# Fitting a nanobody to an IrrE N-terminal-like domain

A surface rich in charged side chains is awkward to bind. Its carboxylates are comfortable in water, and a binder that covers them has to make up for the water it displaces. This site on an IrrE N-terminal-like domain-containing protein poses that problem, with acidic residues scattered among histidines, arginines and a few hydrophobic groups.

The target sequence: MERSRPARIRIAGRRWAVQYKRRTEGRAFGLCDYDAHTITIRDGMKSVEEADTLIHETFHALIHSAGIVFPDAMSEEQVVRALASGLAGVLADNPRLLAHLAQLLRDKQ

The starting binder, a nanobody: EVQLVESGGGVVQPGGSLRLSCVASRISISALTMAWYRQTPGNQRDWLATISDIGRTDYADSVKGRFTVSRDNAKNTVYLQMNSLRPEDTALYYCRDLNNKYWGQGTLVTVSS

This is the structural model for those sequences.
Amino acid sequence: MERSRPARIRIAGRRWAVQYKRRTEGRAFGLCDYDAHTITIRDGMKSVEEADTLIHETFHALIHSAGIVFPDAMSEEQVVRALASGLAGVLADNPRLLAHLAQLLRDKQ
Amino acid sequence: EVQLVESGGGVVQPGGSLRLSCVASRISISALTMAWYRQTPGNQRDWLATISDIGRTDYADSVKGRFTVSRDNAKNTVYLQMNSLRPEDTALYYCRDLNNKYWGQGTLVTVSS
């Protein structure tokens, strides 16, 4: 299995397109278009940066799909930044966890 | 409907400073990547600066070191601090929601003696 980057992912029951572009508007690493259900990721990032960015944008799509509204004293940016970076670190430090989660999810299909 | 409203433009002498504001309504900027552009007559809009939802910033070479983009999510506002202004900075300045592709109405900055 060589490939690789999914062109589509399912988030909260909805199909989202995932696009990689060498040039992104405003030099953004990632952009989540909530109206079009499209996630754009800048191509050419280091693997860790790509993983962090993809997880980050997936969290935004989840929050939007769930209709979650943050109170004024708490920002979505703070939550998403902490969780995306934290999760990327947990998975990088614990490769057996990722493999085990994948097995468990396949078994329930 | 979503609206982005820029303000703070005006006339200033070369070397002067201005701070532009962009207030969003009907949408929270907290999850958005926002940007500033400018346009002179007869030309395309030029990208100037981007600020991501987590506060990462990037700038066009023509304004790096002179302009600073910032955000205040509690006020639903993005700012552009413009220092060391030059006559070639004279333009209509727009803010943009890069996620959903909305534009503001623009605010005029004129730099002249």

Residues are numbered sequentially along each chain, not by an antibody scheme. All structures and outcomes here are computed from models of the interface rather than measured.

## N99→Y

In the binder's CDR3 loop, N99 hydrogen-bonds to the backbone of target C32. Versus the starting design, the N99→Y variant is probably the weaker binder. It has no reliable modelled pose, but a bulky ring may be unable to replace the small amide against that strand.

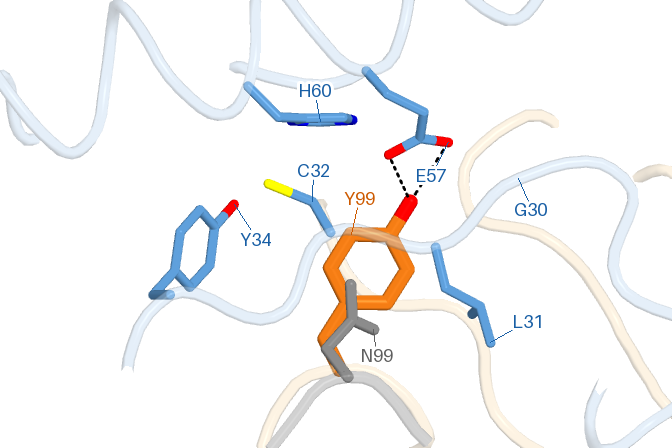
N99→Y, with the old side chain gray, the new one orange, and target G30, L31, C32, Y34, E57 and H60 blue. Throughout, dashed lines are the polar contacts of just the one model drawn; a bond that most other predictions lack is treated as absent in the text.

## L32→Y

L32, in CDR1, only grazes target Y34. With tyrosine here, binding would probably be unchanged. The new ring rests against Y34, but the contact brings no clear benefit, so leucine stays.

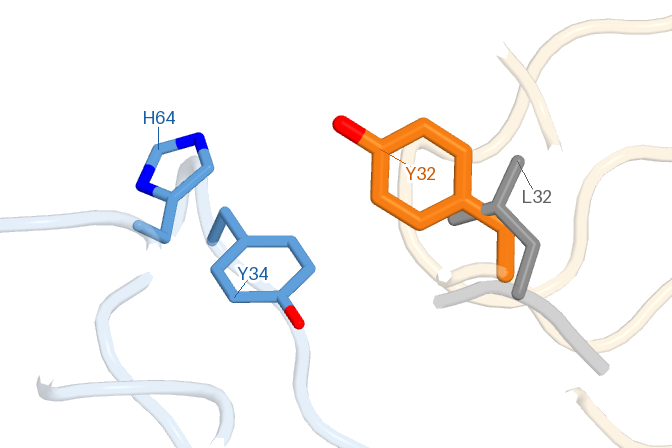
L32→Y beside target Y34 and H64.

## N100→P

N100, in CDR3, lightly brushes target D33, Y34 and D35. Swapping it for proline lowers predicted affinity. The variant's placement is uncertain; proline removes a backbone NH and restricts the chain, which may distort the loop.

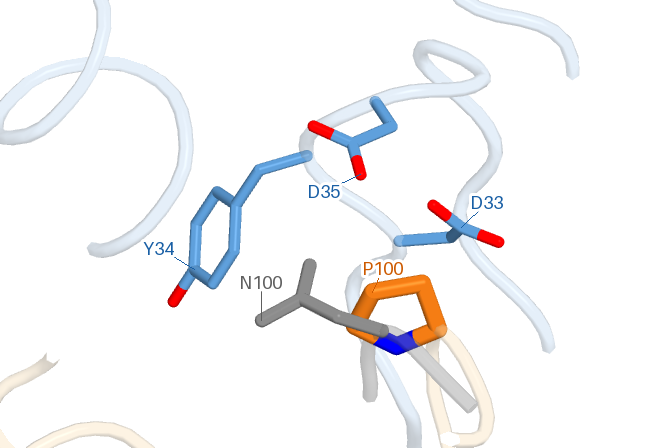
N100→P laid onto the earlier pose, with target D33, Y34 and D35.

## N100→Y

The same asparagine, at the fringe of target D33, Y34 and D35, now becomes tyrosine. The modelled interface is plausibly more stable, making this the best design so far. Y100 packs against target Y34, and binder N99 now does too. A broad ring probably offers Y34 more surface than the short amide did. The swap is carried forward.

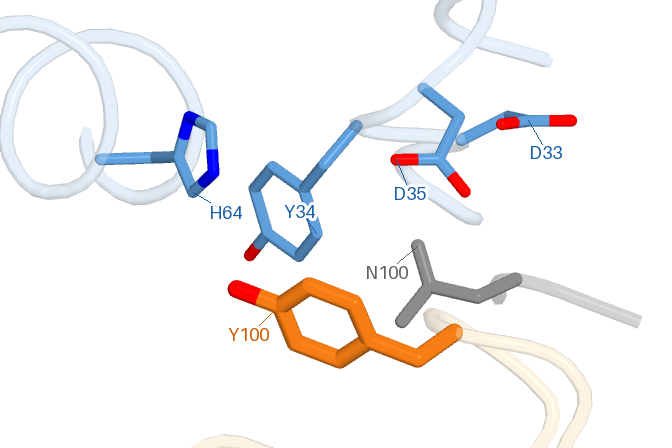
N100→Y with target D33, Y34, D35 and H64.

## R96→L

R96, in CDR3, lies against target E25 and forms a salt bridge with it. With leucine in place, the binder is predicted to fall far short of the best design so far. No dependable pose emerges. The likely cost is taking a positive partner away from a carboxylate that the binder surrounds.

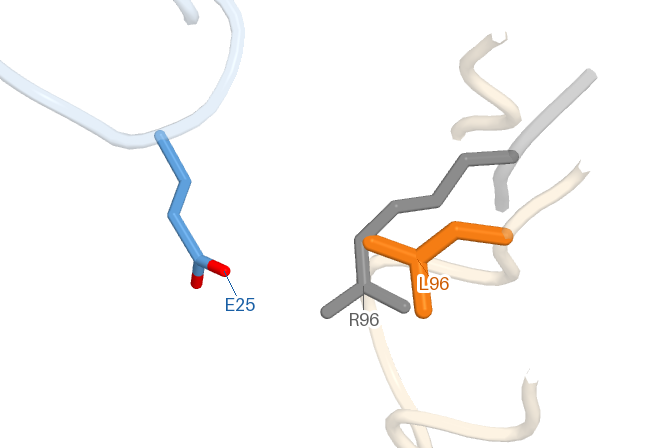
R96→L beside target E25.

## L32→Y alongside Y100

In the design carrying Y100, binder L32 has no consistent target contact. Tyrosine is tried again, and binding drops, per the model, with no settled pose. The swap was neutral earlier, so context matters: perhaps the two binder tyrosines compete for room around target Y34.

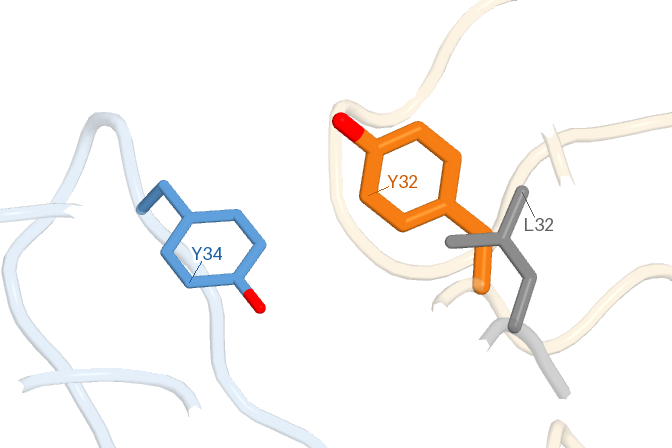
L32→Y beside target Y34.

## Y59→W

Y59, in CDR2, hydrogen-bonds to target R27 through its own backbone. Versus the best design so far, the Y59→W variant is probably an equally good binder. The bond survives, presumably because it needs no particular side chain, and binder Y100 picks up contact with target H64. The swap is not kept.

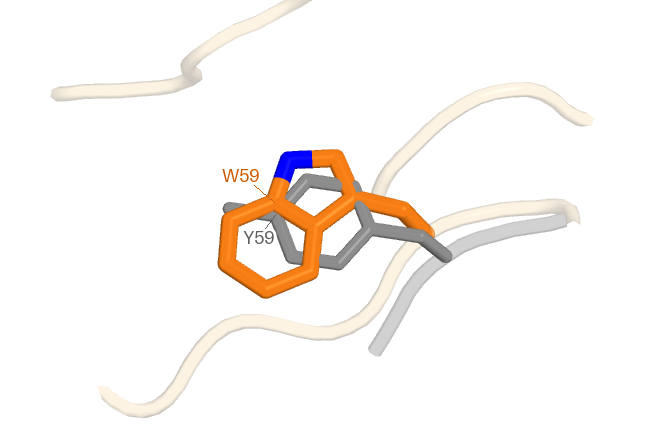
Y59→W, with no target residue near enough to draw.

## T50→W

T50, in CDR2, sits against target G26 and hydrogen-bonds to its backbone. If it became tryptophan, binding would probably be severely compromised. The model cannot place this variant reliably. Glycine allows a close approach, which likely leaves no room for an indole.

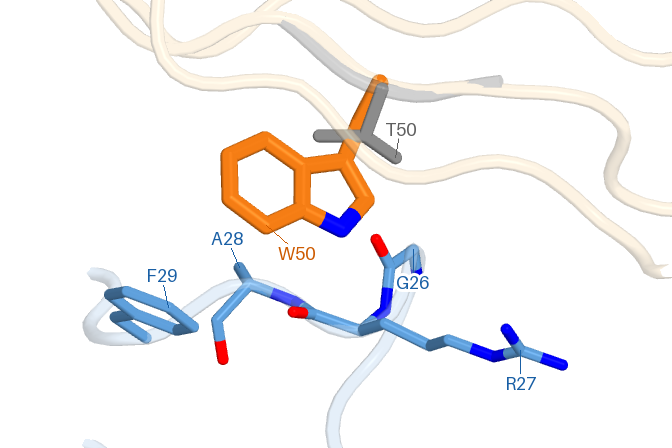
T50→W laid onto the earlier pose, with target G26, R27, A28 and F29.

## T50→N

Asparagine is another replacement for the threonine touching target G26. This swap sharply lowers predicted affinity and leaves the binding geometry unresolved. Since a modest polar residue also fares badly, the position seems to depend on threonine's particular shape and hydroxyl placement.

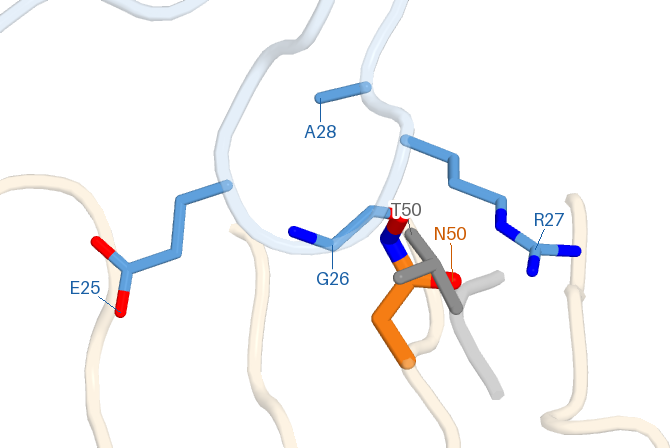
T50→N with target E25, G26, R27 and A28.

## D53→E

D53, in CDR2, hydrogen-bonds to H56 and H60 on a target helix. After D53→E, the predicted interface is far less stable, with no trustworthy pose. The charge is the same, so reach is the likely issue. An extra methylene could misalign the carboxylate with the histidines or push it toward target E57 and E77.

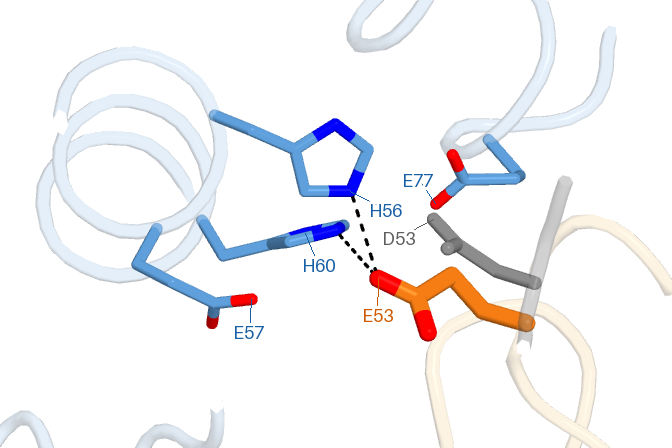
D53→E among target H56, E57, H60 and E77.

## A31→N

In the best design so far, A31 of CDR1 just skims target H60. With asparagine in place, the binder is expected to match that design. N31 touches target E76 and hydrogen-bonds to it, but the bond may only repay the cost of stripping water from both groups. Alanine stays.

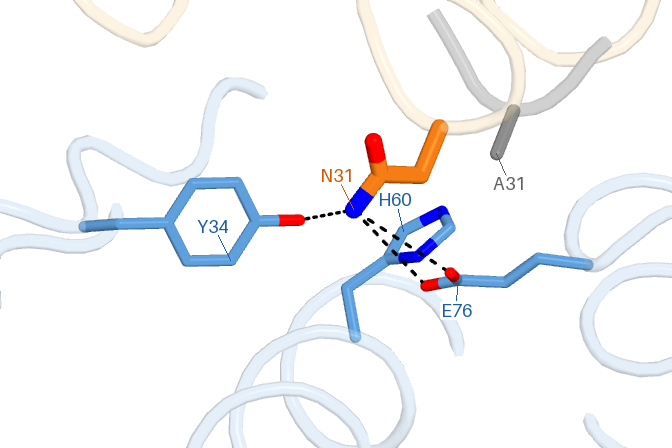
A31→N with target Y34, H60 and E76.

## T33→I

T33, in CDR1, leans on L31 in a target strand. Isoleucine goes in, and modelled binding drops. There is no clear pose to inspect. Although a hydrophobic residue should suit a leucine neighbour, the added bulk or the lost hydroxyl may outweigh that match.

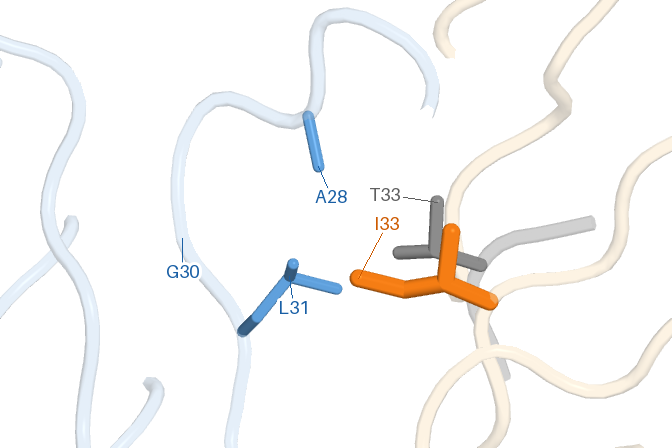
T33→I with target A28, G30 and L31.

## T33→L

Leucine now replaces the same threonine against target L31. Versus the best design so far, this variant is probably a much weaker binder, again without a well-defined pose. Both replacements add bulk and remove the hydroxyl. Leucine also gives up branching at the beta carbon, which may explain its larger penalty.

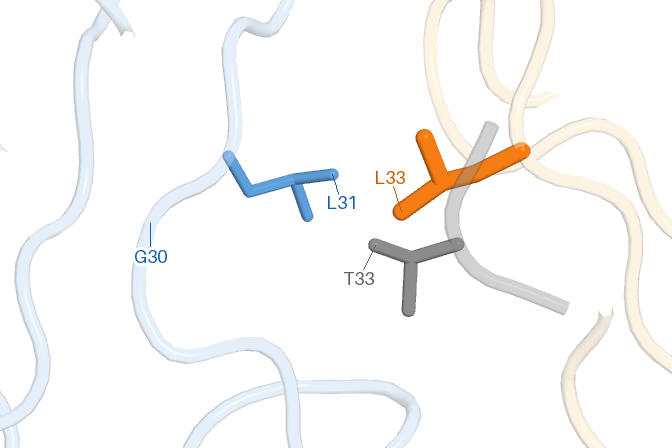
T33→L beside target G30 and L31.

## Y100→F

Binder Y100 rests on target Y34. If it were trimmed to phenylalanine, binding would probably be unaffected. F100 contacts both Y34 and H64 on the target. Meanwhile, binder K101 moves its salt bridge from target D33 to E25, and binder R96 loses its packing against E25. The ring appears to matter more than the hydroxyl, and tyrosine is retained.

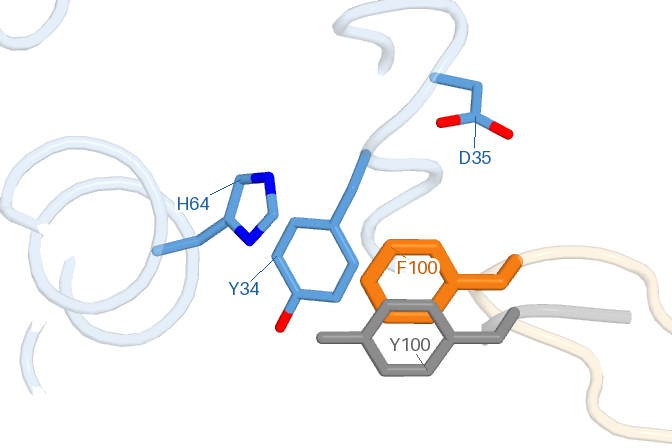
Y100→F with target Y34, D35 and H64.

## S52→R

S52, in CDR2, makes no lasting contact with the target. Swapping it for arginine greatly raises predicted affinity. R52 forms salt bridges with target E57 and E77, lies along E77, and hydrogen-bonds to the backbone of target G30. Its length and positive charge probably let it satisfy an acidic patch beyond serine's reach.

The pose shifts as well. Binder D53 trades its bonds to target H56 and H60 for one to S75. Binder R56 leaves target F29 and settles against R81, despite their like charges. This variant, carrying R52 and Y100, becomes the best design so far.

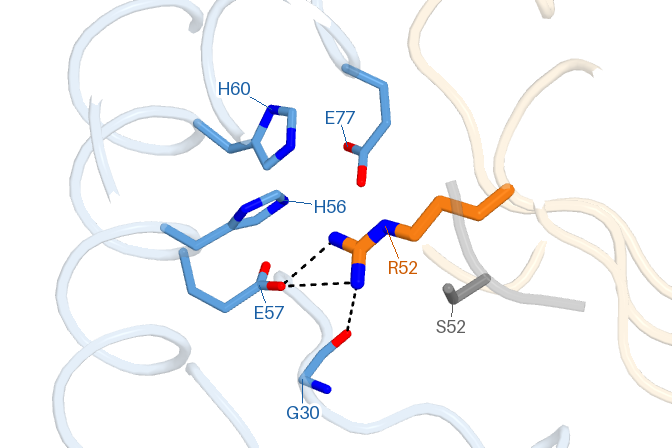
S52→R among target G30, H56, E57, H60 and E77.

## Y100→Q

In the shifted pose, binder Y100 lies against target Y34 and D35 and hydrogen-bonds to H64. After Y100→Q, the modelled interface is much less stable. Glutamine still touches Y34 and D35, but the H64 bond is gone and binder T50 loses its packing on target G26. Given that phenylalanine was tolerated, albeit before the shift, the missing ring is the likelier cause.

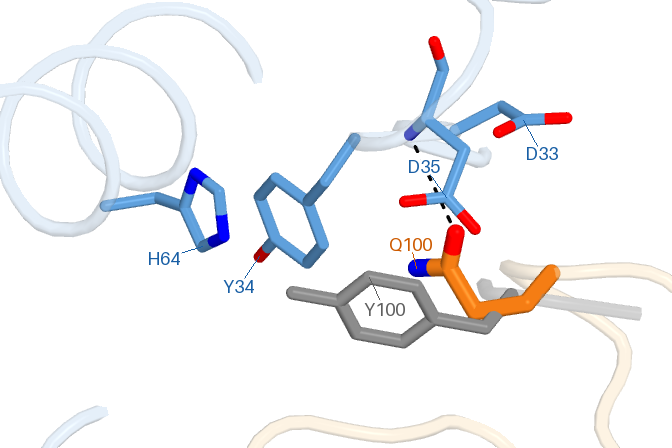
Y100→Q with target D33, Y34, D35 and H64.

## L98→K

L98, in CDR3, nestles against target E25 and L31. With lysine in place, the binder is predicted to underperform the best design so far by a wide margin, and its position on the target becomes unclear. Any attraction to E25 probably cannot offset losing leucine's hydrophobic fit and putting a charge beside L31.

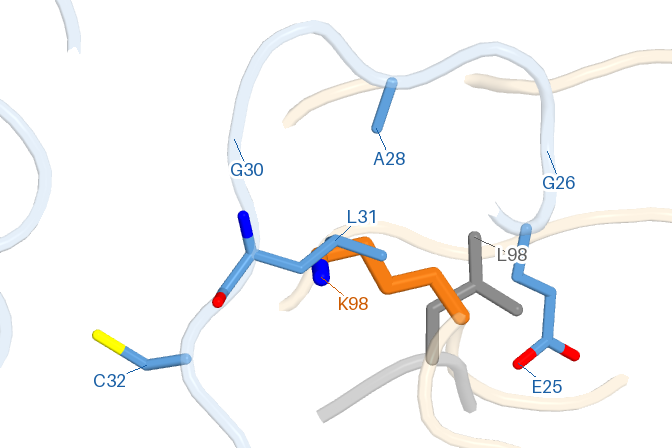
L98→K laid onto the earlier pose, with target E25, G26, A28, G30, L31 and C32.

## S52→R and N100→Y together

The best design overall: EVQLVESGGGVVQPGGSLRLSCVASRISISALTMAWYRQTPGNQRDWLATIRDIGRTDYADSVKGRFTVSRDNAKNTVYLQMNSLRPEDTALYYCRDLNYKYWGQGTLVTVSS

It carries S52→R and N100→Y and is predicted to bind far better than the starting nanobody, though the modelled interface is only moderately certain.

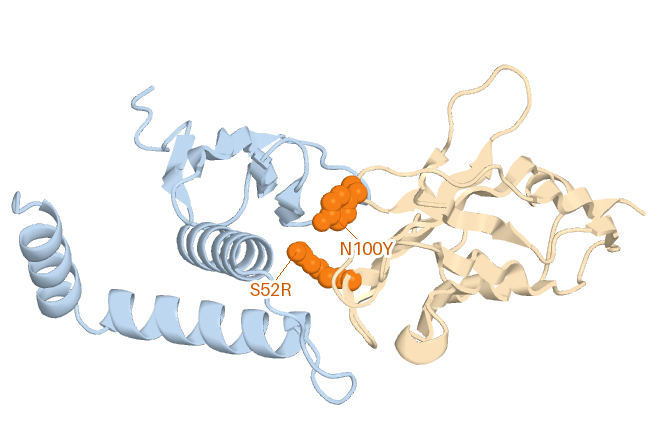
The final complex, with the target pale blue, the binder pale orange, and the S52→R and N100→Y side chains as orange spheres.

## What this target wants

The predictions favor positive charge placed where it can reach the target's glutamates: binder R52 at E57 and E77, and binder R96 at E25. Binder K101 and framework Y37 also engage E25, though neither is varied here. Beside target Y34, the models prefer an aromatic ring at binder position 100, and against target L31 they prefer leucine to lysine at position 98.

Elsewhere they favor the binder's compact polar residues: T33 against L31, T50 and N99 against the target backbone, and aspartate over glutamate at 53, at least in the earlier pose. Binder W47, D58 and the backbone of Y59 complete the interface around target R27.

The swaps to avoid, by these predictions, are those that enlarge or reshape the compact residues, remove the charge at 96, put proline or glutamine at 100, or pair tyrosines at 32 and 100. An added contact alone, as at binder position 31, need not improve predicted binding.